# Fitting a nanobody to a viral reductase

How does a binder cover greasy side chains when charged groups and exposed backbone lie right beside them? That is the problem at this site on a putative NADPH-dependent 7-cyano-7-deazaguanine reductase from a prokaryotic dsDNA virus. All structures and effects on binding here are computed rather than measured.

Target sequence: MKEIKKEDFPFGTIMESMKGEALKKRIKKAWDWPMDKLTLVPYVGEIAQTVEYAYPELTALCPVTGIQDLYDVRIRFIPNKHIPELKSLKFYFMNYRNLPISHEHIQAKIFKEFRQQIEPMFLEVELLVAVRGGIYTKVQYGE

Starting nanobody: EVQLVESGGGVVQPGGSLRLSCVASRITLRLGVMAWYRQTPGNQRDWLATISIRGLAKYADSVKGRFTVSRDNAKNTVYLQMNSLRPEDTALYYCRDELREYWGQGTLVTVSS

The predicted pose of the binder on its target:
């Protein structure tokens, strides 16, 4: 994974003071940030099994404050020709730890990147955000 | 209440063809991952083919190149086109909605030598 440097995502009140195009470019930069590739393992099973991976230690940064966000991520899919090697999937999730990205965008980015590499028959990505004393957030998409 | 109904089974000679249909009621198949299975007496149901919501198809090696799964969402129907049938294809054939876990009742295919 490309190392995130302080100048890539300056913190403070910059998000709150950014306007239209500048804000969009910063959000797009996080969205497009290159992550490590999943290692693909051939799937030869002749059943339509559903596989679920749960990773309770997903972290990223609040794009406004830089404070750490914590997630329980769940990936449910029906394999086609490939499954991810699990160590590479864990490292893929660990790539997000220093990325300033909103709850909605991190879910969508994981969905997009898993689908592009694994090409499953079905994919659902669910994030649960455990925020004490605050808004309880679940972000989910499947197809 | 929700029903998947297979049809199109029958008796056919080796080398022949059949097209099975699976029609859904009370649910839309447009949002379904649909599959075909078959079962012989005393055995577990064998997976044959799956078609994704987006129309991507996957096949068991035993039927690859001979069977084709397709969907017609306007008719709420999934099809299994079976070509080059062999006596070992004789079985009770089921469709299944994989995500919602509904099964059809089955349609019998007999390939007589």
């Amino acid at each position: 994974m490309k190392e995130i440097k302080k100048e890539d995502f300056p913190f403070g009140t910059i998000m709150e003071s950014m306007k239209g195009e500048a804000l969009k470019k910063r959000i797009k930069k996080a969205w497009d940030w290159p992550m490590d590739k999943l290692t693909l393992v051939p799937y030869v099973g002749e059943i339509a099994q559903t596989v679920e991976y749960a990773y309770p230690e997903l972290t990223a940064l609040c794009p406004v404050t830089g404070i750490q966000d914590l997630y329980d991520v769940r990936i449910r899919f029906i394999p086609n020709k490939h499954i991810p090697e699990l160590k590479s999937l864990k490292f893929y999730f660990m790539n997000y730890r220093n990325l300033p990205i909103s709850h909605e965008h991190i879910q969508a980015k994981i969905f997009k990147e898993f689908r592009q590499q694994i090409e499953p028959m079905f994919l659902e990505v669910e994030l649960l955000v455990a925020v004490r004393g605050g808004i309880y957030t679940k972000v989910q998409y499947g197809e | 209440e929700v029903q998947l109904v297979e049809s199109g089974g029958g008796v056919v000679q080796p080398g022949g063809s059949l097209r099975l249909s699976c029609v859904a009621s009370r649910i839309t198949l447009r949002l379904g991952v649909m599959a075909w299975y078959r079962q012989t007496p005393g055995n577990q149901r064998d997976w044959l083919a799956t078609i994704s919501i987006r129309g991507l198809a996957k096949y068991a090696d035993s039927v690859k190149g001979r069977f084709t799964v397709s969907r017609d969402n306007a008719k709420n129907t999934v099809y299994l086109q079976m070509n080059s049938l062999r006596p070992e294809d004789t079985a009770l054939y089921y469709c299944r909605d994989e995500l919602r876990e509904y099964w059809g009742q089955g349609t019998l295919v007999t390939v007589s030598s």

Numbering is sequential along each chain, not by an antibody scheme. Residues belong to the nanobody unless marked as the target's.

## The CDR loops around target Met121

Is L56V, in CDR2, likely to harm binding?

Prediction: Yes, likely harmful. Leu56 rests against target Met121, and with valine no reliable pose emerges. The shorter side chain may not reach far enough.

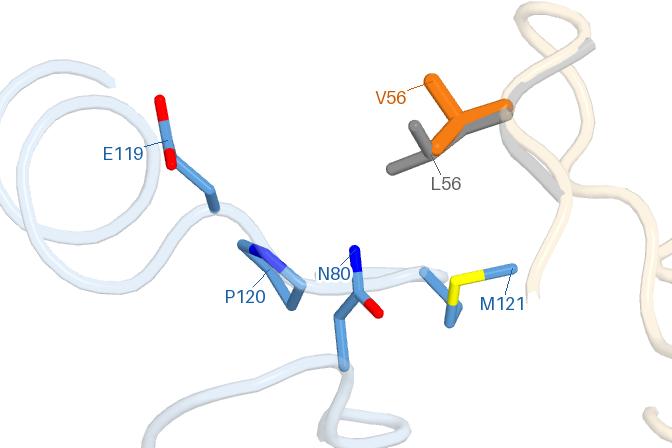
L56V beside target Asn80, Glu119, Pro120 and Met121, with the old side chain gray, the new one orange and target residues blue. Each close-up shows one of several predicted models, with close polar atoms joined by dashes; the text follows the consensus of the predictions, so the two can differ.

What happens to binding with T28S, in CDR1?

Prediction: It likely stays put. Neither side chain makes lasting contact with the target, so the lost methyl group seems unimportant. Thr28 stays.

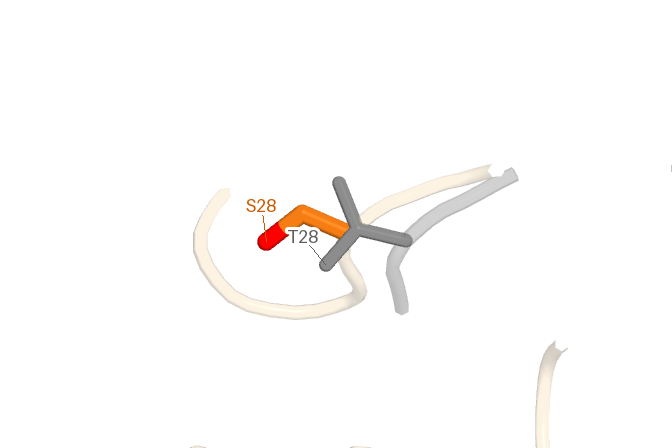
T28S, with no target residue near enough to draw.

Does R54K+L99A strengthen or weaken the complex?

Prediction: It weakens it. Arg54 forms a salt bridge with target Glu143, though near the like-charged target Arg115, and Leu99 in CDR3 meets target Phe122. The variant cannot be placed confidently. Losing leucine's bulk is a plausible cause, but either mutation could be responsible.

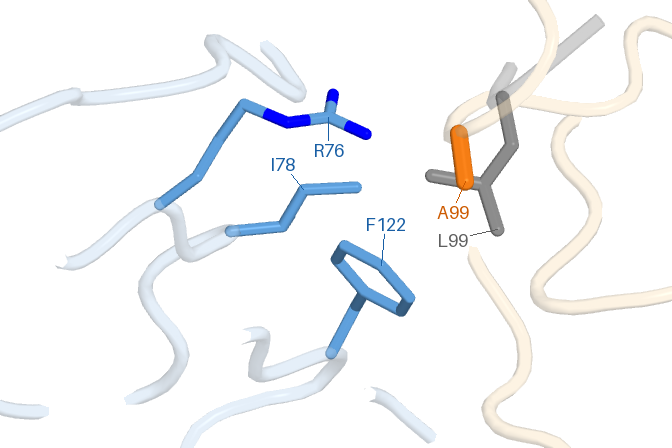
L99A with target Arg76, Ile78 and Phe122.

Is I53M+K58R, in CDR2, deleterious to binding?

Prediction: No, it is advantageous. Met53 keeps isoleucine's contact with target Glu143 and adds target Phe122. Like lysine, Arg58 touches target Asn80 and Met121 and hydrogen-bonds to the backbone of target Gly45. It also reaches target Tyr43, and its other backbone bond moves from target Asn80 to Ile47. Longer reach may help at either position, and both mutations enter the best design so far.

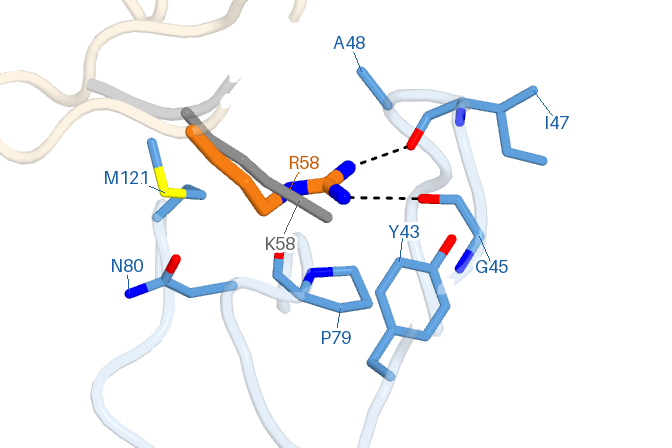
K58R with target Tyr43, Gly45, Ile47, Asn80 and Met121.

Is L56F+L99R likely to hurt binding?

Prediction: Yes, severely. The two leucines cover target Met121 and Phe122, and no dependable pose survives their replacement. The ring may crowd one contact, while arginine brings charge to the other.

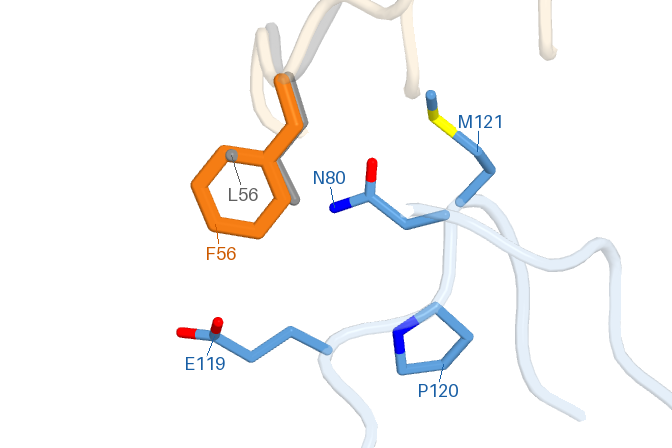
L56F with target Asn80, Glu119, Pro120 and Met121.

How does binding respond to V33M+T50S?

Prediction: It likely goes down. In CDR1, Met33 keeps valine's contact with target Ile78 but trades target Phe122 for Met121. In CDR2, Thr50 sits against target Met121, whereas serine only grazes it and target Ala48. Met53 also loses its contacts, suggesting a disturbed fit.

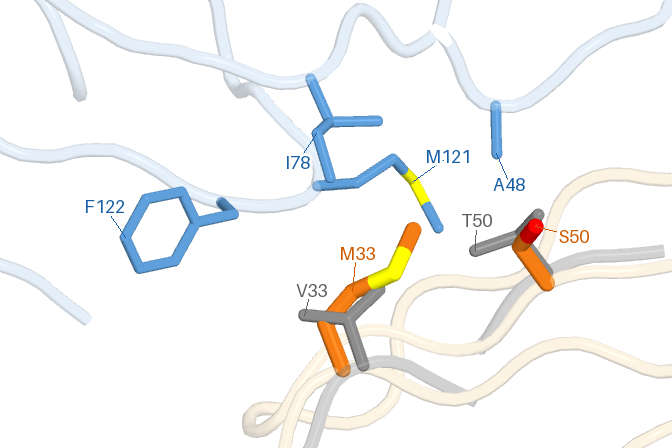
V33M+T50S with target Ala48, Ile78, Met121 and Phe122.

Does S52W+M53K tighten or loosen the complex?

Prediction: It loosens it greatly. Ser52 lies against target Met121 and Met53 against target Phe122 and Glu143, but the variant has no convincing pose. Tryptophan may be too large, or lysine ill suited to an aromatic neighbor.

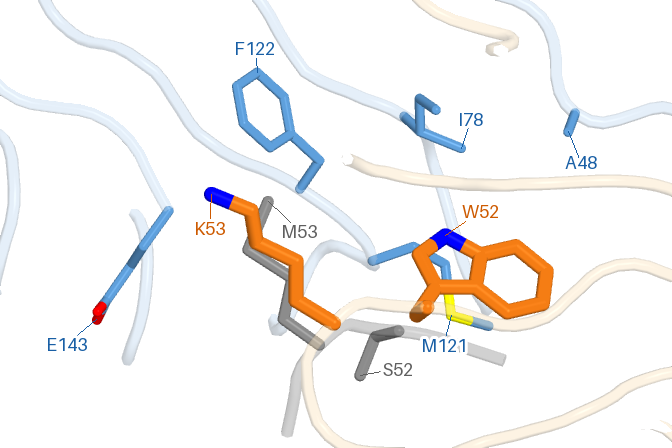
S52W+M53K with target Met121, Phe122 and Glu143.

## CDR3 and the flank of CDR2

Is E98V, in CDR3, detrimental to binding?

Prediction: No, it helps. Glu98 contacts target Ala48. Valine keeps that contact and adds target Ile78, which Leu99 now reaches too. A nonpolar side chain probably suits these neighbors better than a carboxylate. Val98 joins the best design so far.

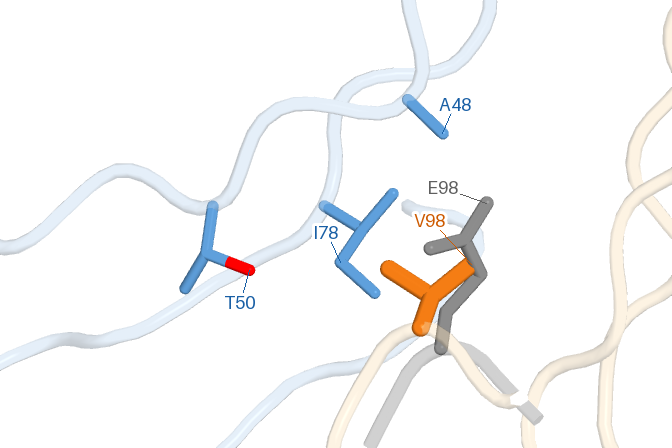
E98V with target Ala48, Thr50 and Ile78.

Is A57T, in CDR2, likely to harm binding?

Prediction: No, likely neutral. Alanine only brushes target Met121, and threonine adds an equally faint touch on target Asn80. The best design so far is unchanged.

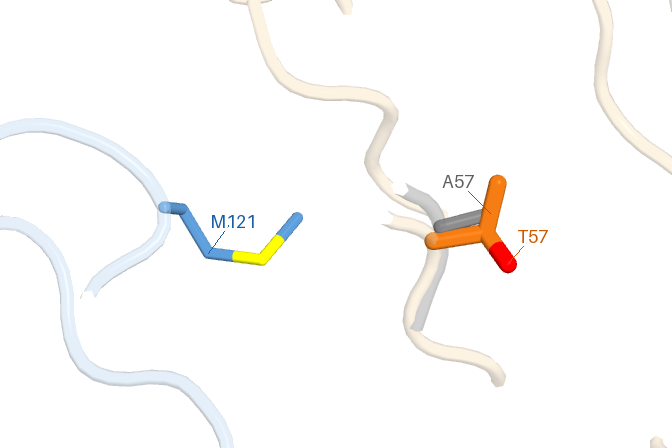
A57T with target Met121.

What happens to binding in the R54F+L99F variant?

Prediction: It likely drops sharply. Removing Arg54 should ease repulsion from target Arg115, yet no trustworthy pose results. A rigid ring may fit poorly where Leu99 meets target Ile78 and Phe122, though the two effects cannot be separated.

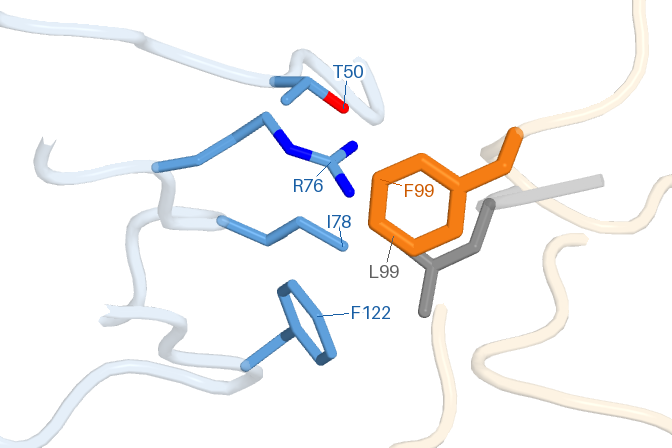
L99F with target Thr50, Arg76, Ile78 and Phe122.

## Along the target's Tyr43 to Ala48 loop

Does A57V+R58T strengthen or weaken the complex?

Prediction: It weakens it. Val57, like alanine, only skims target Met121. Thr58 still meets target Asn80 and Met121, but loses target Tyr43 and the backbone bonds to target Gly45 and Ile47. Threonine is probably too short to reach that loop.

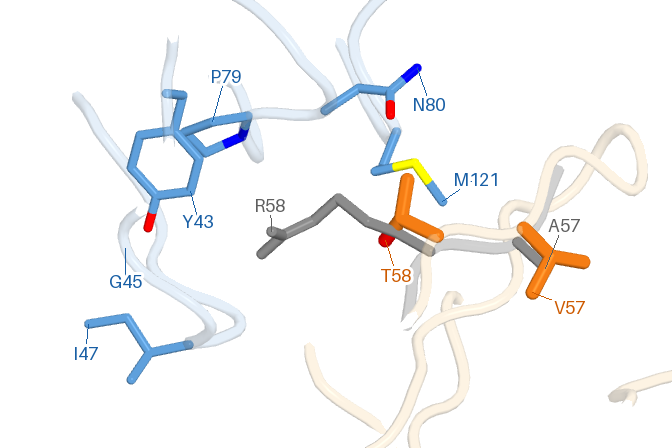
A57V+R58T with target Tyr43, Gly45, Ile47, Asn80 and Met121.

Is M34V+R58K deleterious to binding?

Prediction: No, it is neutral. Position 34 in CDR1 makes no stable contact either way. Lys58 gives up target Tyr43 but bonds to the backbone of target Gly45 and Asn80. Either long, basic side chain seems to serve. Met34 and Arg58 stay.

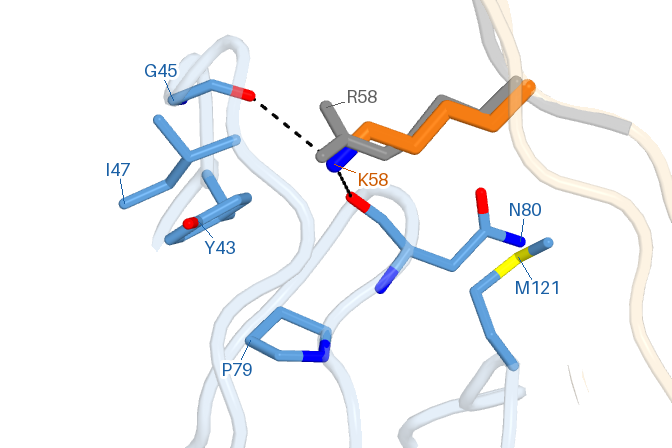
R58K with target Tyr43, Gly45, Ile47, Asn80 and Met121.

## The nonpolar patch and its rim

Is V33L+L56Y likely to impair binding?

Prediction: Yes, by a wide margin. Val33 contacts target Ile78 and Leu56 contacts target Met121. Enlarging both leaves the pose unresolved, perhaps through crowding.

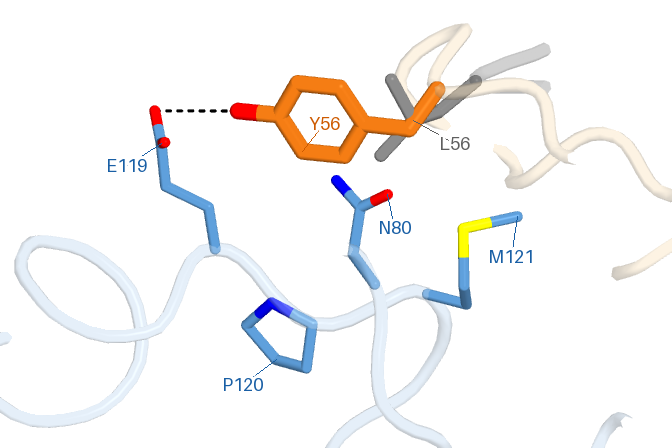
L56Y with target Asn80, Glu119, Pro120 and Met121.

Where does binding go with I51W+L99E?

Prediction: Likely far down. Ile51 in CDR2 grazes target Met121, while tryptophan finds no steady partner. Glu99 keeps target Phe122 but loses target Ile78, and Met53 loses both its contacts. Charge against a nonpolar surface is probably costly, and tryptophan may also distort CDR2.

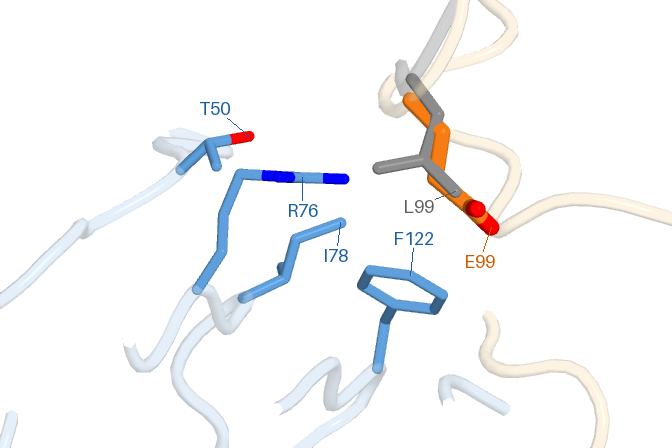
L99E with target Thr50, Arg76, Ile78 and Phe122.

Does R54Y+L56V make the complex stronger or weaker?

Prediction: Weaker. Tyr54 removes the positive charge near target Arg115 and hydrogen-bonds to target Glu143. However, leucine's packing on target Met121 gives way to faint touches there and on target Asn80, and Met53 loses target Phe122. Since L56V also does worse alone, valine is the likelier culprit.

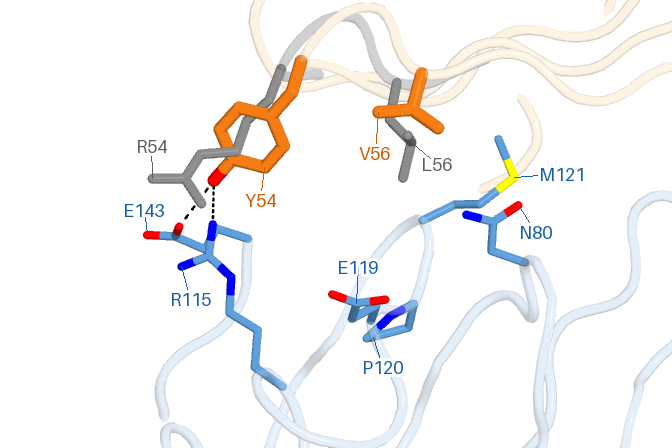
R54Y+L56V with target Asn80, Arg115, Met121 and Glu143.

Is A57T+R96Y deleterious to binding?

Prediction: No, it is advantageous, and both mutations are kept. A57T alone is neutral and again only brushes target Asn80 and Met121, which points to R96Y in CDR3, by itself or together with Thr57. Direct contacts do not explain the gain: Arg96 skims target Ala48, and Tyr96 has no steady contact.

The effect may be indirect. In the framework, Tyr37 gains a hydrogen bond to the backbone of target Ala48 and Trp47 settles against the same residue, even as Met53 lets go of target Phe122 and Glu143.

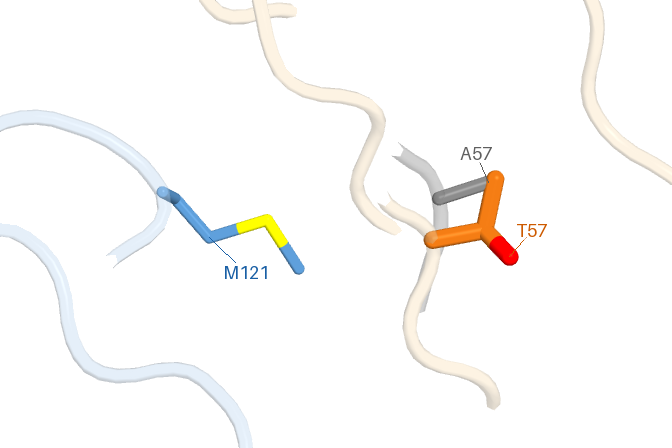
A57T next to target Met121.

## The whole interface

The best design overall carries I53M+A57T+K58R+R96Y+E98V. It is predicted to bind far better than the start, with moderate confidence in the modelled interface.

Final sequence: EVQLVESGGGVVQPGGSLRLSCVASRITLRLGVMAWYRQTPGNQRDWLATISMRGLTRYADSVKGRFTVSRDNAKNTVYLQMNSLRPEDTALYYCYDVLREYWGQGTLVTVSS

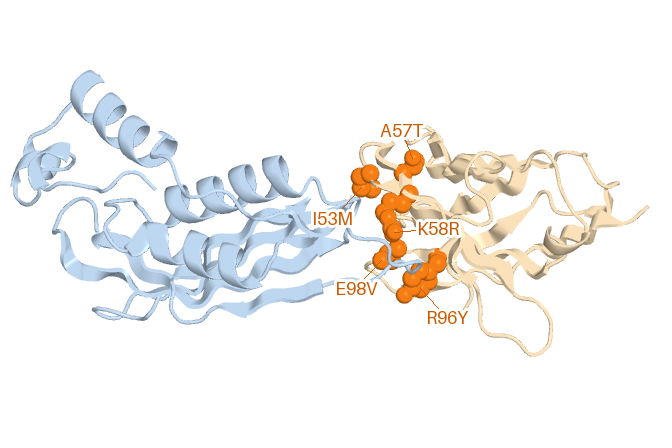
The final complex, with the target pale blue, the nanobody pale orange and side chains that differ from the start as orange spheres.

The predictions favor modestly sized side chains over target Ala48, Ile78, Met121 and Phe122: nonpolar Val33, Val98 and Leu99, with small Thr50 and Ser52 alongside. Leucine is also preferred at 56, although it is not a steady contact in the final model.

Along the target's loops, they favor hydrogen bonds to backbone, from arginine or lysine at 58 and from Tyr37. Trp47 lies across target Glu46, Ile47 and Ala48, and the backbone of Asp61 bonds to target Glu46.

They argue against shortening Leu56. With less certainty, because these mutations come in pairs, they also disfavor aromatic rings at 51, 52, 54 or 56, a larger residue at 33, a short one at 58, and a charged, tiny or aromatic replacement for Leu99.